Researcher: A tyrosine stands out among the charged residues on one helical face of our target, a bacterial HEPN domain-containing protein.

The target: MERLNSYVGMADNDYAYAKCGIEVGDRLGNYNGTASIAAQAAEKYLKAVIEMCFTDDADAMDLLHSHNLRSLYNKIILKFELHVSSKDCKWLGDFYFDARYPGDNFVTVNKEDAEECLRLLDILSNDVHRILEDEEVQREKQRQILGKLKAF

The starting nanobody: QLQLVESGGGLVQAGGSLRLSCTASRRVGAMGWFRQGPGKEREFVASINASGVLTYYADSVKGRFTISRDNAKNTLYLQMNSLKSEDTAVYYCAKITYYTRDTNPYDPSYYDVWGKGTRVTVSS

Numbering is sequential along each chain, not by an antibody scheme. How are the binder's variants compared?

Modeller: Every structure and binding change comes from a computed prediction of the interface, not a measurement.

Researcher: Would you expect tyrosine 99 to glycine, in CDR3, to loosen the binder's hold?

Modeller: Yes, the predicted hold loosens. Tyr99 rests against target Asn126; with glycine, the binder has no reliable placement, perhaps because the loop gains flexibility as it loses the ring.

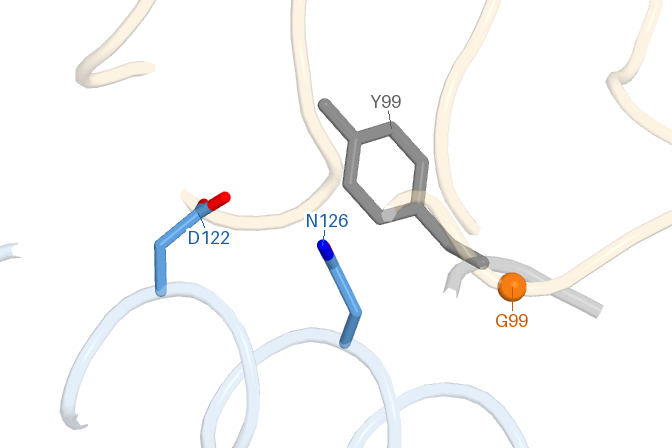
Tyrosine 99 to glycine, with the old side chain gray, the new residue orange, and target Asp122 and Asn126 blue. Here and below, any dashes link polar atoms that lie close in one sampled model; the discussion ignores those that don't recur across predictions.

Researcher: How should serine 51 to tyrosine with leucine 54 to isoleucine, both in CDR2, rank?

Modeller: Far below the start in predicted binding. Ser51 meets target Asp12 and Tyr15, and Leu54 meets target Lys19 and Asp122. No convincing complex emerges, and neither swap can be blamed alone.

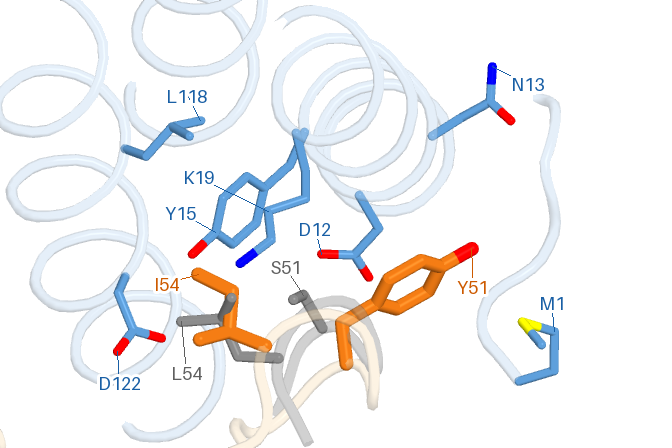
Serine 51 to tyrosine and leucine 54 to isoleucine, near target Asp12, Tyr15, Lys19 and Asp122.

Researcher: Consider arginine 27 to asparagine, in CDR1, with serine 51 to isoleucine. Does that raise, lower or preserve binding?

Modeller: It raises predicted binding, and both swaps carry forward. Ile51 offers target Asp12 and Tyr15 more nonpolar surface than serine, while Asn27 gives up salt bridges to target Glu2 and Glu136. Binder Arg26 gains one to target Asp134. This step cannot separate the swaps' effects.

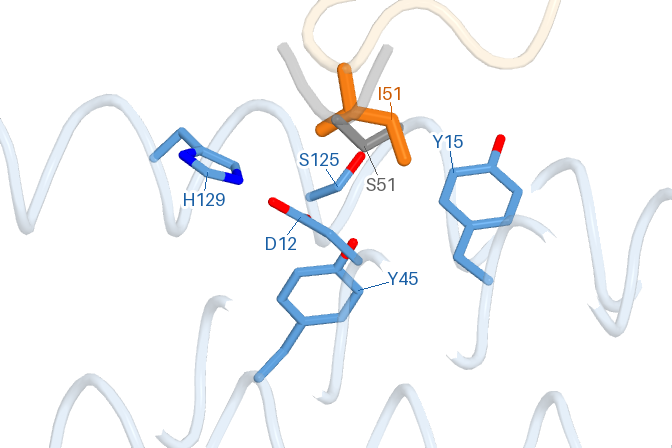
Serine 51 to isoleucine, beside target Asp12 and Tyr15.

Researcher: Would threonine 100 to tyrosine, in CDR3, loosen the hold?

Modeller: Yes, a large loss is predicted. Thr100 sits against His83 in a target loop. With tyrosine the binder's position becomes uncertain, possibly because the ring is too bulky.

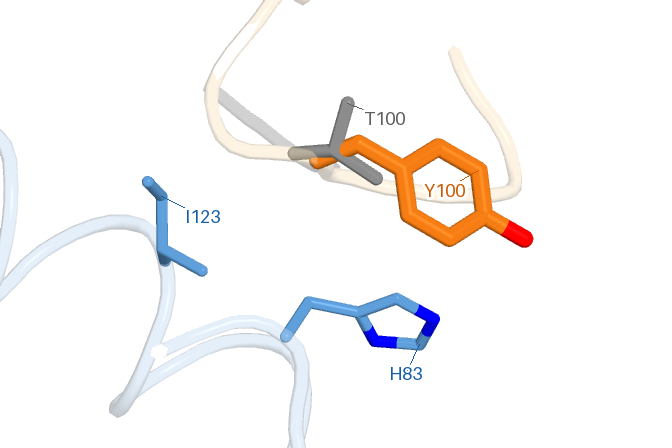
Threonine 100 to tyrosine, near target His83 and Ile123.

Researcher: Where does valine 28 to serine, in CDR1, rank against the running best?

Modeller: Above it in modelled binding, so it is kept. Valine makes no lasting contact, whereas serine nestles against target His129, Arg130 and Glu133 and hydrogen-bonds to that glutamate. A small hydroxyl probably suits this charged patch better.

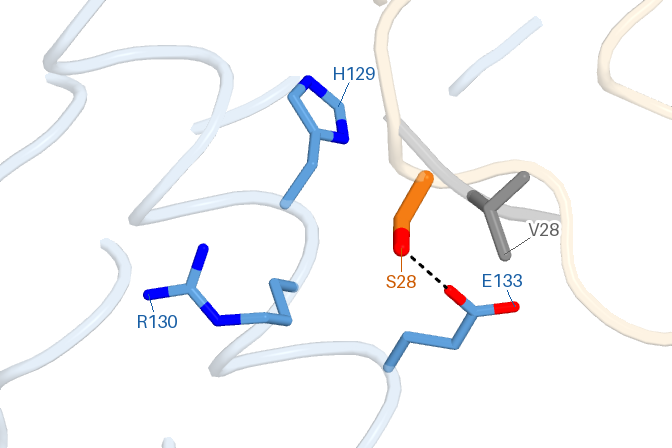
Valine 28 to serine, beside target His129, Arg130 and Glu133.

Researcher: Consider isoleucine 51 to asparagine. What happens to binding?

Modeller: Predicted binding is roughly preserved, and isoleucine stays. Asparagine still meets target Asp12 and Tyr15 and adds a hydrogen bond to Tyr45, which may merely replace one to water.

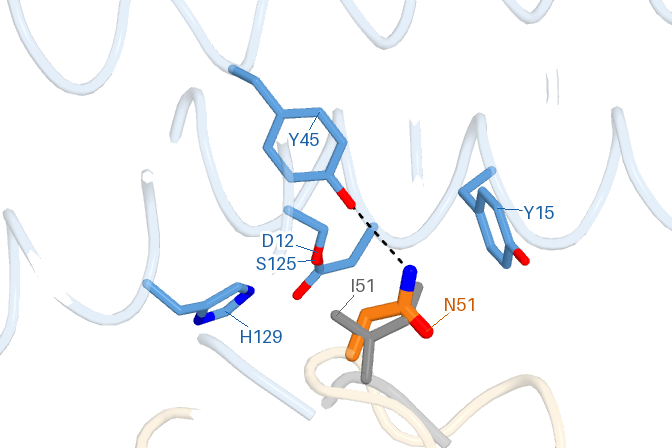
Isoleucine 51 to asparagine, near target Asp12, Tyr15 and Tyr45.

Researcher: Would isoleucine 51 to tryptophan with tyrosine 56 to arginine loosen the hold?

Modeller: Yes, it is predicted to loosen. Trp51 additionally reaches target Ala16 and His129, and Arg56 forms a salt bridge with target Asp122, which tyrosine only grazes. But binder Asn49 loses its hydrogen bonds to target Tyr15 and Asp122, which may outweigh those gains.

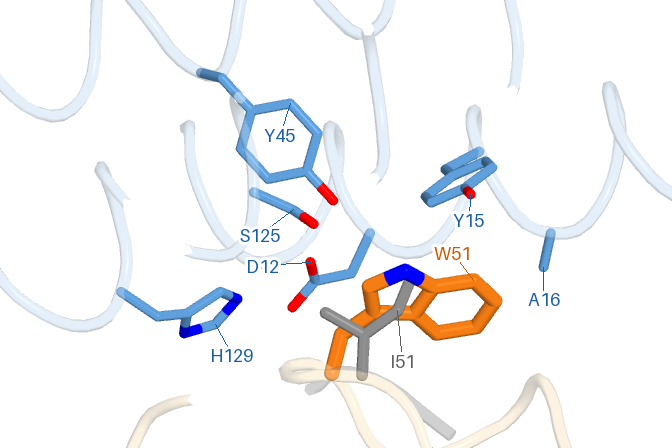
Isoleucine 51 to tryptophan, near target Asp12, Tyr15, Ala16 and His129.

Researcher: How should asparagine 27 to arginine rank?

Modeller: Above the running best in predicted binding, so the starting residue returns. Arginine keeps asparagine's backbone hydrogen bond to target Glu133 and adds salt bridges to target Glu2, Glu133 and Glu136. Positive charge appears to complement this acidic cluster.

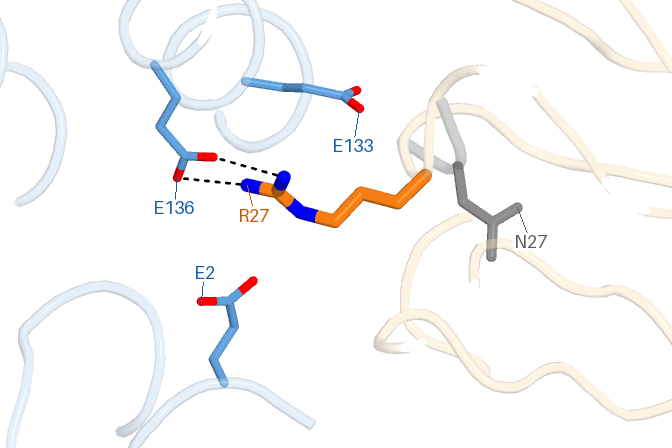
Asparagine 27 to arginine, among target Glu2, Glu133 and Glu136.

Researcher: Consider asparagine 49 to leucine, in CDR2. Does binding rise, fall or hold?

Modeller: It falls sharply in the prediction. Asn49 hydrogen-bonds to target Tyr15 and Asp122. Leucine's side chain cannot, which may explain why no dependable complex appears.

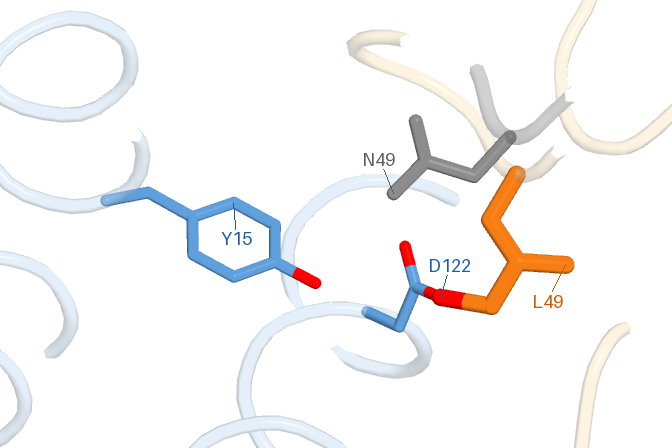
Asparagine 49 to leucine, beside target Tyr15 and Asp122.

Researcher: Would isoleucine 51 to histidine loosen the hold?

Modeller: No, the modelled hold is about unchanged, and isoleucine remains. Histidine keeps the contacts with target Asp12 and Tyr15 and hydrogen-bonds to Asp122. Binder Asn49 loses its bond to target Tyr15, and packing on target Lys19 disappears, so the changes may cancel.

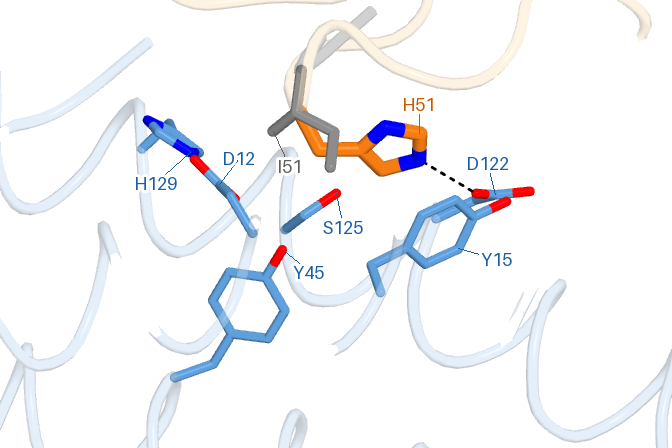
Isoleucine 51 to histidine, near target Asp12, Tyr15, Asp122 and Ser125.

Researcher: Where does arginine 27 to leucine with tyrosine 99 to proline rank?

Modeller: Far below the running best in predicted binding. Leu27 loses the salt bridges to the target's glutamates. Pro99 still touches target Asn126 but loses the backbone hydrogen bond, consistent with proline lacking an amide hydrogen. Either swap, or both, could be responsible.

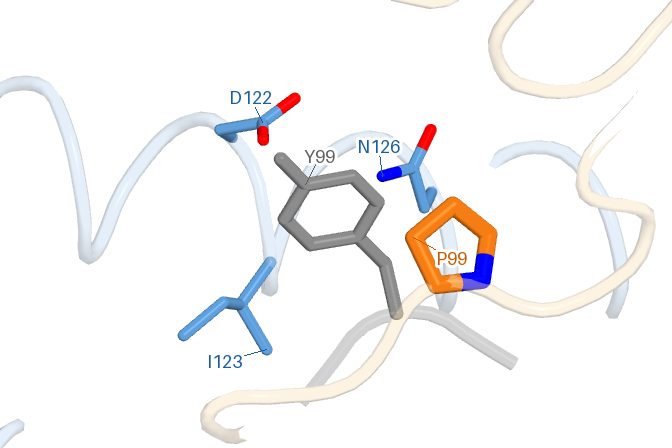
Tyrosine 99 to proline, near target Asp122, Ile123 and Asn126.

Researcher: Consider arginine 26 to glycine, in CDR1. What does it do to binding?

Modeller: It lowers computed binding. Arg26 lies against target Glu133 and pairs with Asp134, while glycine keeps neither contact. This acidic stretch seems to reward a second positive charge.

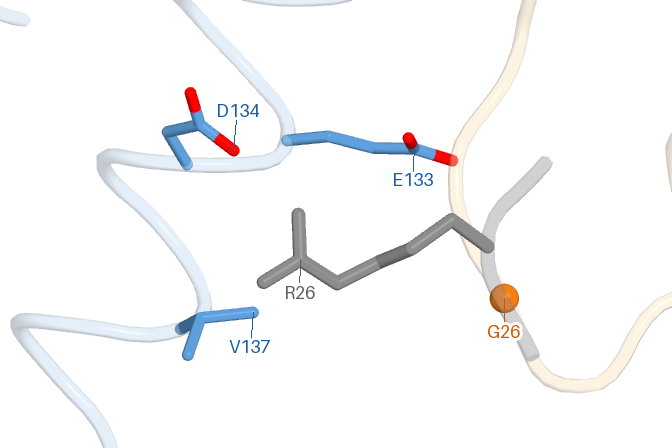
Arginine 26 to glycine, near target Glu133, Asp134 and Val137.

Researcher: Would arginine 101 to tyrosine, in CDR3, loosen the hold?

Modeller: Yes, the predicted hold weakens. Arg101 forms salt bridges with target Asp88 and Glu116, despite the like charge of target Arg119 nearby. Tyrosine hydrogen-bonds to Asp88 and adds packing against target Leu120 and Ile123, apparently too little to replace those bridges.

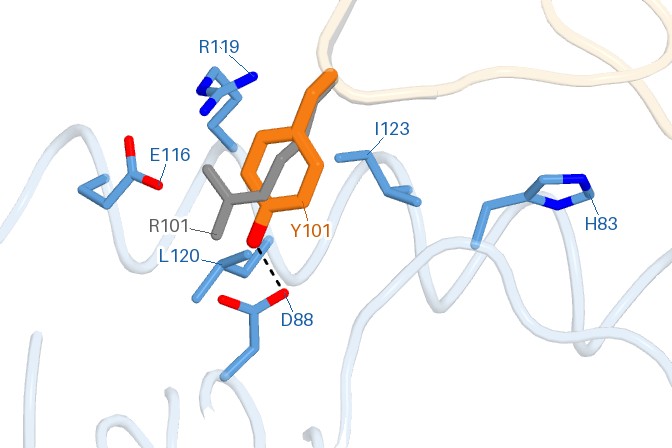
Arginine 101 to tyrosine, among target Asp88, Glu116, Arg119, Leu120 and Ile123.

Researcher: How should threonine 100 to isoleucine rank?

Modeller: Far below the running best in modelled binding. Both residues touch target His83, so the contacts do not explain the drop. Since tyrosine also fares badly, small size and polarity may matter together.

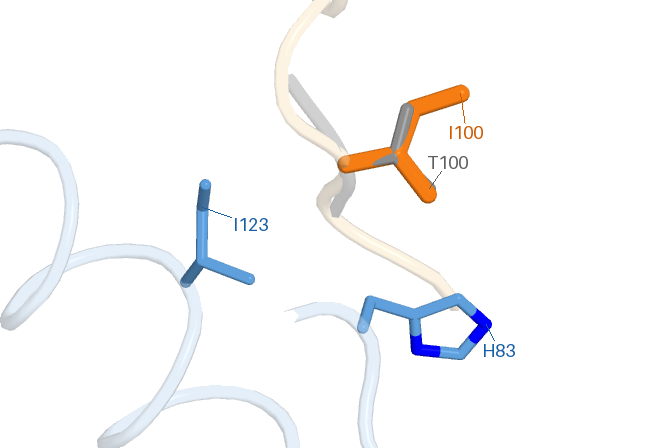
Threonine 100 to isoleucine, near target His83 and Ile123.

Researcher: Consider arginine 26 to glycine with threonine 97 to lysine. Does the pair raise, lower or preserve binding?

Modeller: It greatly lowers predicted binding, leaving the binder without a trustworthy position. In the running best, CDR3's Thr97 makes a backbone hydrogen bond to target Arg130. Removing Arg26 alone costs less, suggesting that lysine adds harm, perhaps through repulsion from Arg130.

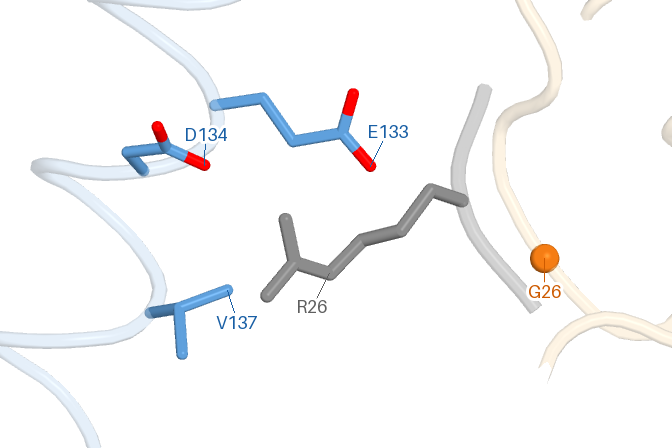
Arginine 26 to glycine, beside target Glu133, Asp134 and Val137.

Researcher: Would tyrosine 98 to glutamine, in CDR3, loosen the hold?

Modeller: Yes, severely, according to the prediction. Tyr98 spans target His83 and Arg130, while glutamine keeps only His83. Binder Arg27 also loses its salt bridge to target Glu133, so the ring may help seat CDR1.

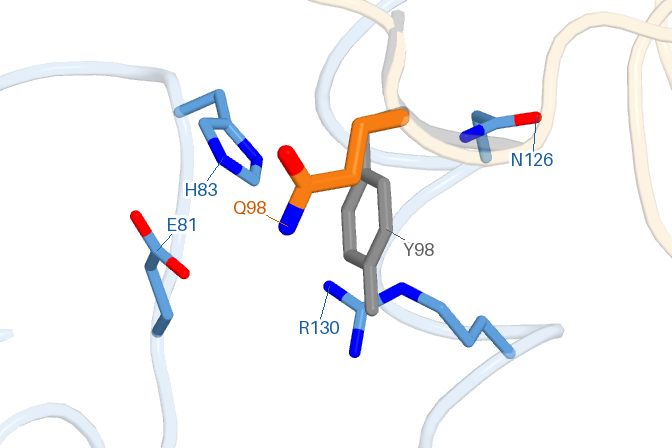
Tyrosine 98 to glutamine, near target His83 and Arg130.

Researcher: Where does isoleucine 96 to glutamine, early in CDR3, rank?

Modeller: Far below the running best in expected binding. Ile96 only brushes target Asn126, and glutamine makes no stable contact. Yet binder Arg26 loses target Glu133 and Asp134, suggesting that isoleucine supports the loops from within.

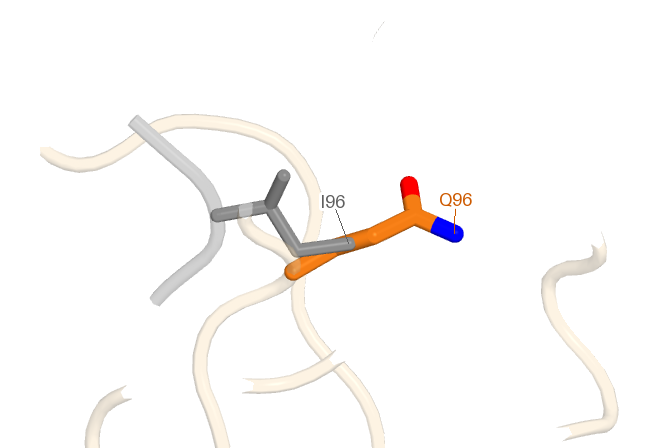
Isoleucine 96 to glutamine, with no target residue close enough to draw.

Researcher: Which design is best overall?

Modeller: The one combining valine 28 to serine and serine 51 to isoleucine, with Arg27 restored. Its predicted binding is far better than the start's, and its interface is modelled with confidence.

Its sequence: QLQLVESGGGLVQAGGSLRLSCTASRRSGAMGWFRQGPGKEREFVASINAIGVLTYYADSVKGRFTISRDNAKNTLYLQMNSLKSEDTAVYYCAKITYYTRDTNPYDPSYYDVWGKGTRVTVSS

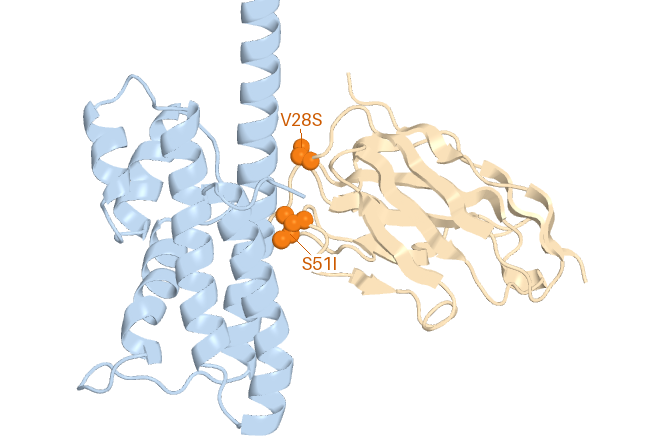
The final complex, with the target pale blue, the binder pale orange, and the changed side chains, Ser28 and Ile51, as orange spheres.

Researcher: What does this target want from a binder?

Modeller: The predictions favor arginines at binder positions 26 and 27 facing the target's acidic Glu2, Glu133, Asp134 and Glu136, with a small hydrogen-bonding serine at 28. In CDR2, they favor Asn49 bonding to target Tyr15 and Asp122, while position 51 accepts isoleucine, asparagine or histidine about equally.

In CDR3, they favor nonpolar Ile96, threonines at 97 and 100, tyrosines at 98 and 99 against target His83, Arg130 and Asn126, and Arg101 paired with target Asp88 and Glu116.

They disfavor removing those charges or rings, enlarging Thr100, or making position 49 nonpolar. Tyrosine and tryptophan at 51 also look risky, though each appears only alongside another swap.